A binder for this bacterial four helix bundle protein faced a problem of mixed chemistry. Along the target's helices, aromatic and aliphatic side chains lay among small polar residues and charged groups. Covering nonpolar surface is generally favorable, but covering its polar neighbors strips them of water, a cost that new interactions must repay. All structures and binding outcomes described here were computed by a predictive model, and none was measured experimentally.

Target sequence: MAKDPSRGEFRKRLYFFTLKLIEFIDQLPKDNVSQRIGDELFGSGTSVISSYIEASAATSTKEINIHTIASLKYANECKLWLALVRDSKRAKPEKVKWFLDELDDISKILADSIKK

Starting minibinder, 79 residues: MEDLEKLAEKLASSDSPLDKKAYGGVKFIAMVGVDKEKQKELEELVSKENIDEEIKNKIMKLARKIIRDNRKEILEKLN

This is the structural model for those sequences.
């Protein structure tokens, strides 16, 4: 079956988000607190795309929804860590804003794909 | 390939929050199927019987490098 082009574009969007997130993490301050936040961001950020790909490979509606919900949860976890980075002044607010705006869009797309 | 995915799920079942930090990147790499040579070092680290915090950090750093350095291959496989 031919792939849905919009799904392929979303997978690429998630990968681009992940790449920008890794670059952002690499630029965080080197103190222990900043590094711990970066570790949480890396884990939750990569789990957004890995859970989404897992949903794409699933064959039952139940499994698809389970993994899509997980992806949405990880997107929300990213938002929390990014807000902490912003509010603790560990990165420029406008840089964090880009990620939060992108995660808002990603979260809406994920939520819309949870179906009955 | 299947070995890495199974080991990633083993990491994800741990009670430690640090295991979660390593899990996402490893699972992404396994599911996309990045070139086997580039994954070999990662498989070795993930297959260790005793994965302490130092090894988990090595796994995270290596996963970051693989994801960053293999953009073209990953984009092609995400189509």
């Amino acid at each position: 079956m031919a792939k849905d082009p919009s799904r392929g574009e979303f997978r690429k969007r998630l990968y681009f988000f992940t790449l920008k997130l890794i670059e952002f993490i690499d630029q965080l301050p080197k103190d222990n607190v900043s590094q711990r936040i970066g570790d949480e961001l890396f884990g939750s950020g990569t789990s957004v795309i890995s859970s989404y790909i897992e949903a794409s490979a699933a064959t039952s509606t139940k499994e698809i929804n389970i993994h899509t919900i997980a992806s949405l949860k990880y997107a929300n976890e990213c938002k929390l860590w990014l807000a902490l980075v912003r509010d603790s002044k560990r990165a420029k607010p406008e840089k964090v804003k880009w990620f939060l705006d992108e995660l808002d869009d990603i979260s809406k797309i994920l939520a819309d794909s949870i179906k009955k | 390939m299947e070995d890495l995915e199974k080991l990633a799920e083993k990491l994800a079942s741990s009670d430690s929050p640090l295991d979660k930090k390593a899990y996402g990147g490893v699972k992404f790499i396994a599911m996309v199927g990045v070139d086997k040579e580039k994954q070999k070092e990662l498989e070795e680290l993930v297959s260790k019987e005793n994965i302490d915090e130092e090894i988990k950090n090595k796994i995270m750093k290596l996963a970051r490098k693989i994801i960053r350095d293999n953009r073209k291959e990953i984009l092609e496989k995400l189509n």

The binder met the target mainly through helices 2 and 4. Each mutant was made from and compared with the reference, the best design up to that point, which was initially the starting sequence.

K72E, in helix 4, was predicted to leave binding about the same and was not kept. Neither lysine nor glutamate made lasting contact with the target, which probably explains the indifference to a charge reversal.

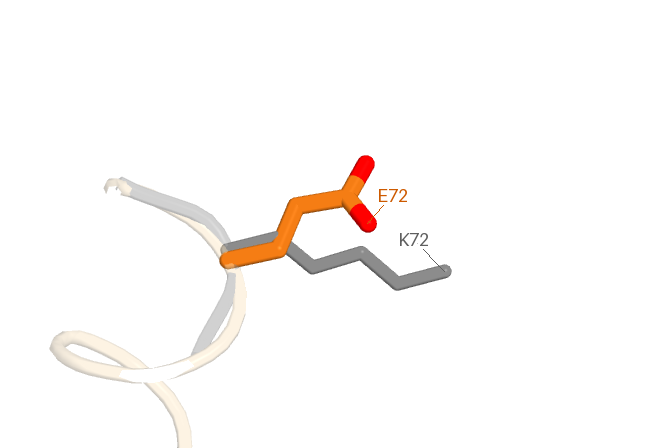
K72E, with no target residue near enough to draw; close-ups show the old side chain in gray, the new in orange and target residues in blue. The close-ups each come from a single predicted structure, whose polar contacts are dashed; the text counts only contacts that most of the models share.

G24A, in helix 2, also had little predicted effect, and the reference stood. Glycine only grazed target G43, T46, S47 and S50, whereas alanine rested against G43. However, the backbone hydrogen bond from binder G25 to target T46 disappeared, as did the packing of binder K21 against target D39. Gain and losses may have cancelled.

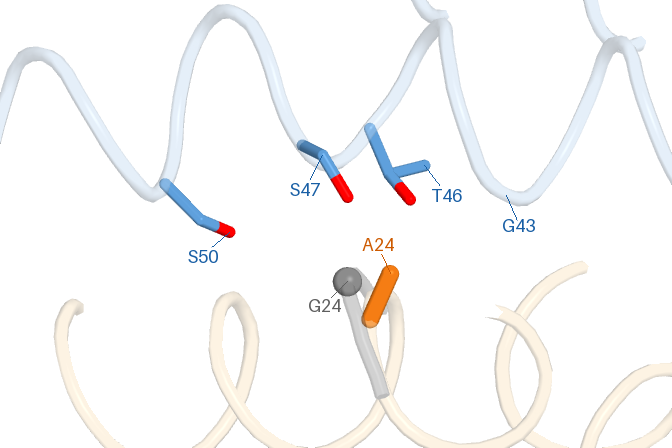
G24A beside target G43, T46, S47 and S50.

R71F, in helix 4, was predicted to weaken binding greatly and was rejected. Both side chains lay against target Y15 and L19. Elsewhere, binder R64 gained a salt bridge to target D39, but binder K27 left target S50, and binder N79 lost its backbone hydrogen bond to target R11. A rigid ring may have fitted less easily than a flexible polar chain, although the local contacts did not explain the penalty.

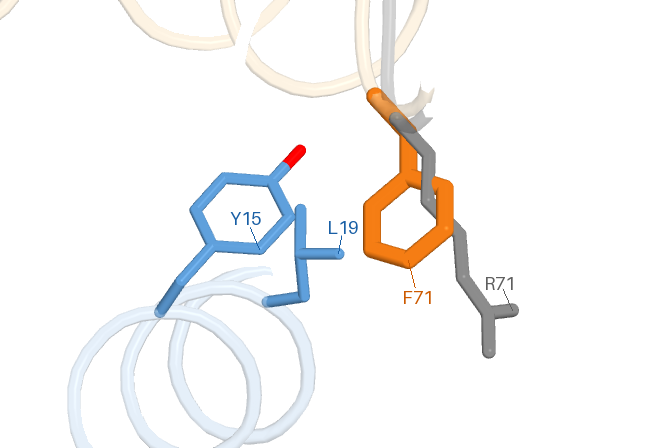
R71F with target Y15 and L19.

The helix 2 double mutant G24A/F28A was discarded because predicted binding weakened sharply. In the reference, binder F28 lay against target Y15, I49 and I53, a nonpolar patch that a methyl group could hardly cover. The mutant could not be placed reliably on the target. Since G24A alone had been tolerated, removal of the ring was the likely cause.

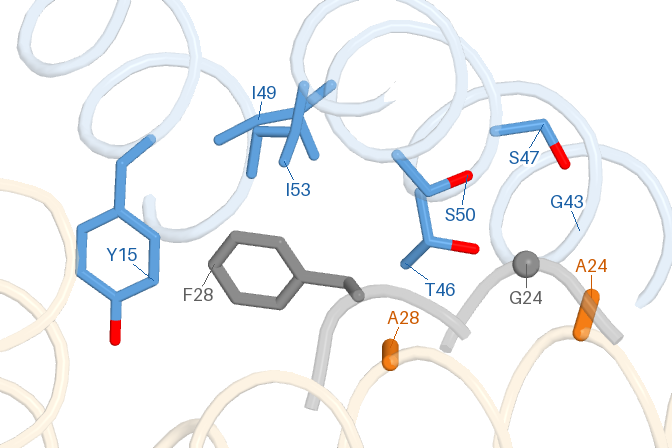
G24A/F28A with target Y15, G43, T46, S47, I49, S50 and I53.

With N57H, in helix 4, predicted binding hardly changed, so asparagine stayed. Histidine turned a glancing contact with target D39 into a hydrogen bond. Such a bond competes with water and may have brought little net gain.

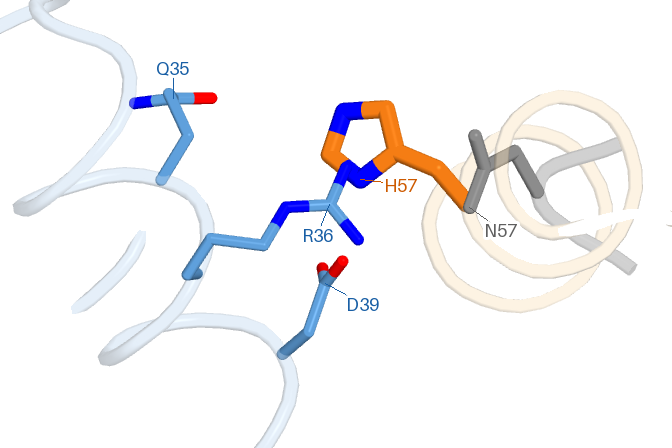
N57H near target Q35, R36 and D39.

M31Q, in helix 2, was predicted to strengthen binding, and this mutant became the reference. Methionine had leaned on target I53 and E54. Glutamine kept the I53 contact, packed against target S50 and formed a hydrogen bond to its backbone. Similar in length to methionine but tipped with an amide, it apparently suited this boundary between nonpolar and polar surface.

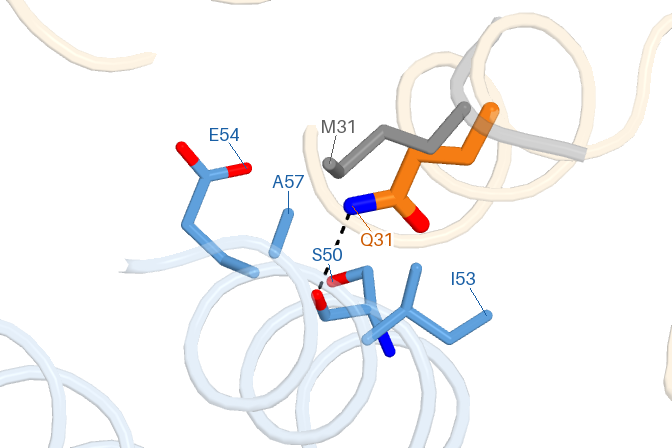
M31Q with target S50, I53, E54 and A57.

F28V, on the same helix, was predicted to weaken binding severely and was dropped. Valine touched target S50 in place of the Y15, I49 and I53 patch. The binder shifted, its R71 leaving target Y15 and its K21 trading packing against target E40 for G43. A short, branched side chain seemed unable to span the patch, even though it was hydrophobic.

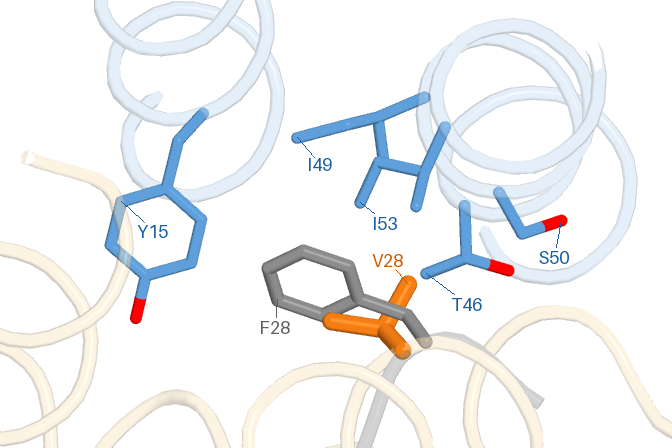
F28V among target Y15, T46, I49, S50 and I53.

N70Y, in helix 4, made no appreciable difference to predicted binding and was set aside. Asparagine had just brushed target Y15, and tyrosine found no stable partner, so the added ring presumably covered little of the target.

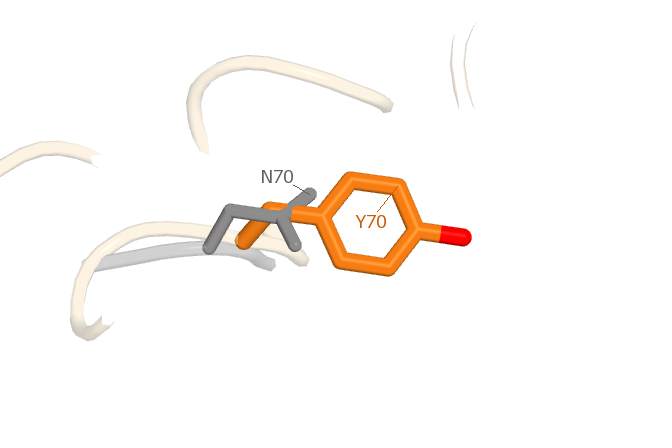
N70Y, with no target residue close enough to be shown.

The helix 4 pair M60L/I67L was predicted to bind much like the reference, which was retained. At binder position 60, leucine met target D39 and F42 as methionine had. At position 67, it preserved the backbone hydrogen bond to target Y15 and the contact with I22, while exchanging packing against Y15 for F42. This region appeared to accept nonpolar side chains of similar size.

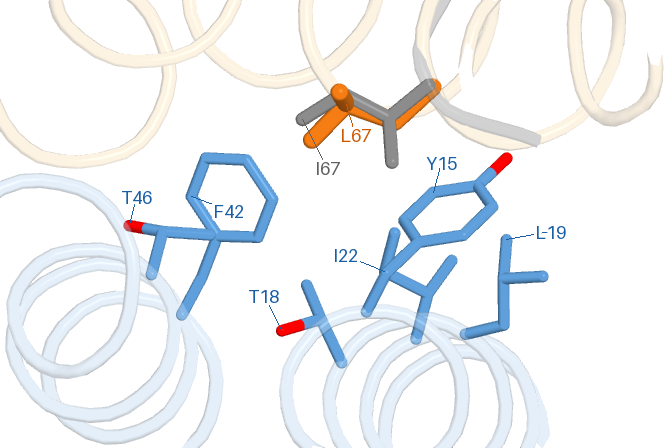
I67L with target Y15, T18, L19, I22, F42 and T46.

I74M, further along helix 4, weakened predicted binding and was not adopted. Either side chain reached target Y15, but in the mutant binder R71 no longer packed against that ring. The longer methionine may have disturbed its neighbor one turn away, or cost more to immobilize than isoleucine.

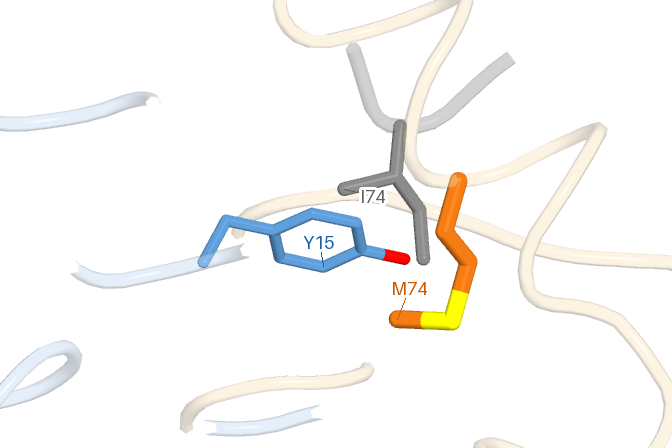
I74M beside target Y15.

G24A/M60N, spanning helices 2 and 4, left predicted binding roughly level and the reference in place. Alanine packed against target G43 and T46, again with loss of the hydrogen bond from binder G25. Asparagine gave up methionine's contact with target D39 and scarcely reached F42. Meanwhile, binder F28 gained contact with target T46, and binder K21 lost packing against target E40 but formed a salt bridge to target E77. Either the packing at position 60 mattered little or these adjustments compensated.

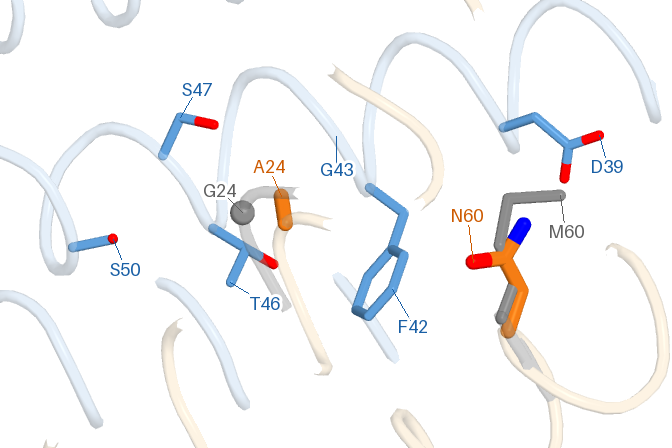
G24A/M60N with target D39, F42, G43, T46, S47 and S50.

R64N, in helix 4, was predicted to strengthen binding and joined M31Q in the reference. Arginine had contacted target I22 and F42 and formed a salt bridge with D26. Asparagine retained I22 and hydrogen bonded to D26. Around it, binder R68 settled against target I22 and binder E53 paired with target R36, although binder K56 also neared that positive charge and binder I67 lost its packing against target Y15. The shorter side chain may have let the helix seat more favorably, outweighing the lost salt bridge.

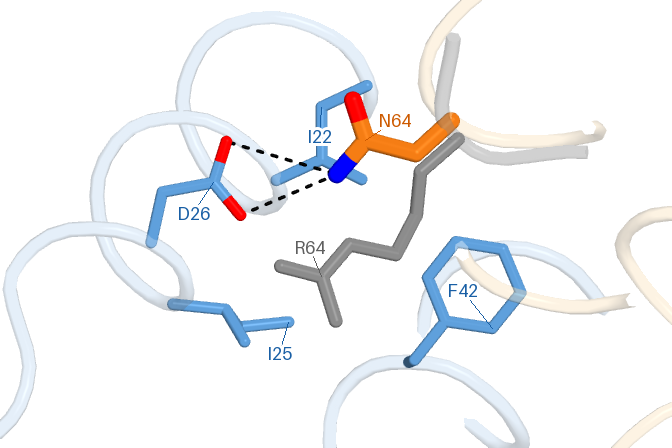
R64N with target I22, I25, D26 and F42.

K21L/E49P strengthened predicted binding further, and both mutations were carried forward. In helix 2, lysine's salt bridge to target E40 gave way to leucine packing against D39 and E40. Binder position 49, in a loop, had no persistent target contact before or after. Leucine may have covered the carbon portions of the acidic residues, and proline may have stiffened the loop, but neither was tested alone, so their contributions could not be separated.

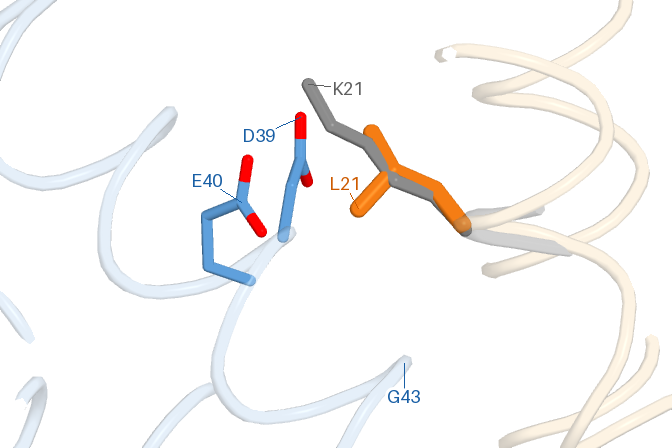
K21L beside target D39, E40 and G43.

For F28L/L78Q, in helices 2 and 4, the prediction was much weaker binding, and the mutant was rejected. No dependable arrangement of the complex emerged. In the reference, binder F28 covered target Y15, I49 and I53, while binder L78 lay against target R11 and Y15 and made a backbone hydrogen bond to R11. Earlier results cast suspicion on the loss of phenylalanine, but a polar residue at position 78 could also have contributed.

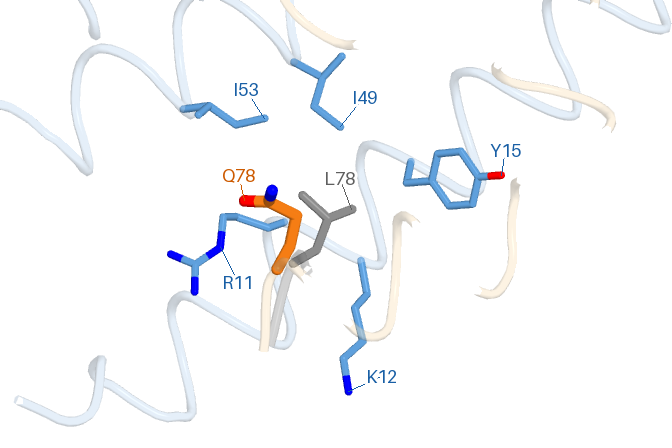
L78Q, laid onto the reference pose, with target R11, K12, Y15, I49 and I53.

N64Q, in helix 4, was predicted neither to strengthen nor to weaken binding appreciably, so asparagine remained. Glutamine kept contact with target I22 and reached F42, but lost the hydrogen bond to D26. Binder I67 gained packing against target Y15 and F42, while binder R68 left target I22 and binder E5 approached the like charge of target E54. The extra packing plausibly balanced these costs.

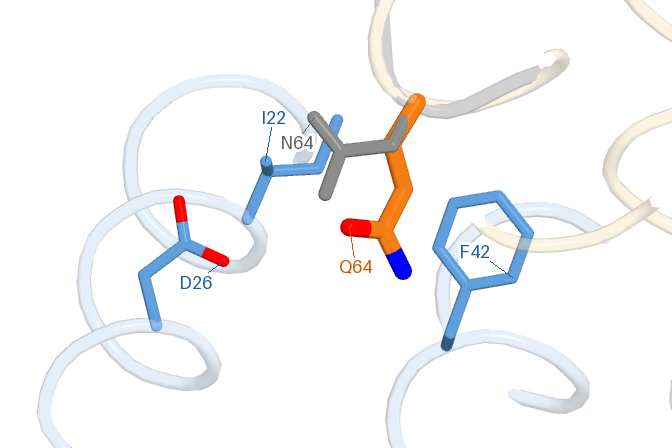
N64Q with target I22, D26 and F42.

L78M, at the end of helix 4, left predicted binding essentially unchanged and was not kept. Methionine preserved both the backbone hydrogen bond and the packing with target R11, and touched K12 instead of Y15. Another sizeable nonpolar chain seemed an adequate substitute.

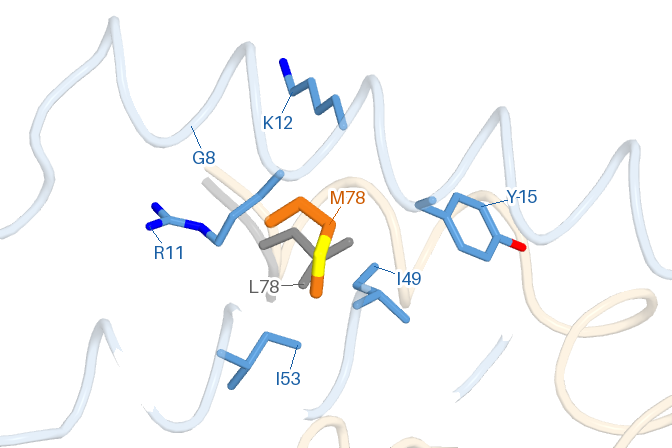
L78M with target G8, R11, K12, Y15, I49 and I53.

R71Q, in helix 4, was close to neutral for predicted binding, and the reference held. Glutamine lay against target Y15 and L19 just as arginine did. Taken with R71F, this suggested that the position needed flexibility or a polar tip more than a positive charge.

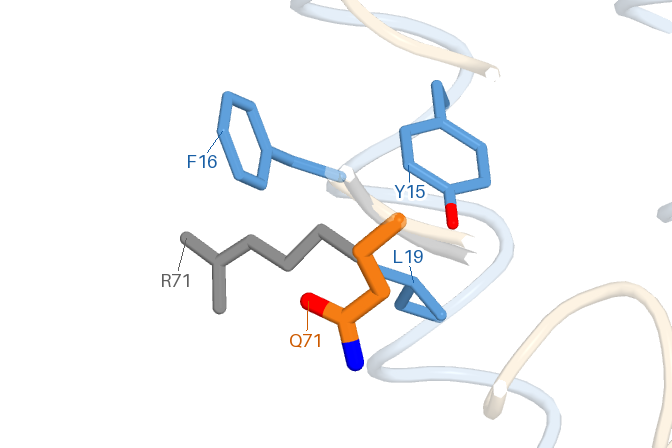
R71Q with target Y15, F16 and L19.

The best design overall was K21L/M31Q/E49P/R64N. Its interface was modelled with confidence, and it was predicted to bind far more strongly than the starting design.

Its sequence: MEDLEKLAEKLASSDSPLDKLAYGGVKFIAQVGVDKEKQKELEELVSKPNIDEEIKNKIMKLANKIIRDNRKEILEKLN

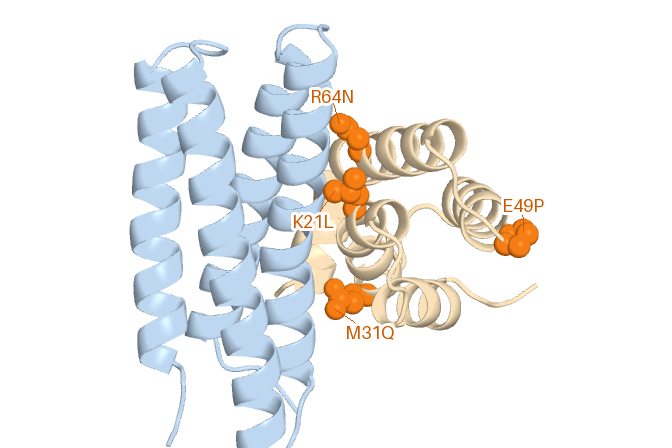
The whole final complex, with the target in pale blue, the binder in pale orange and side chains that differ from the start as orange spheres.

The predictions favored a binder that surrounded target Y15 and covered the nonpolar surface beside it. On helix 2, this meant phenylalanine at position 28, reaching across target Y15, I49 and I53. On helix 4, it meant arginine or glutamine at 71, isoleucine at 74 and leucine or methionine at 78, with isoleucine or leucine at 67 against target I22. Binder K27, A63, L75 and N79 also made contacts but were never varied.

Where nonpolar surface met polar groups, the predictions favored neutral amides: glutamine at binder position 31, beside target S50, I53 and E54, and asparagine or glutamine at 64, near target I22 and D26. Leucine at 21, against target D39 and E40, was favored in combination with proline at 49. The changes to avoid were a smaller side chain at 28, phenylalanine at 71 and methionine at 74, all at binder positions that touched target Y15.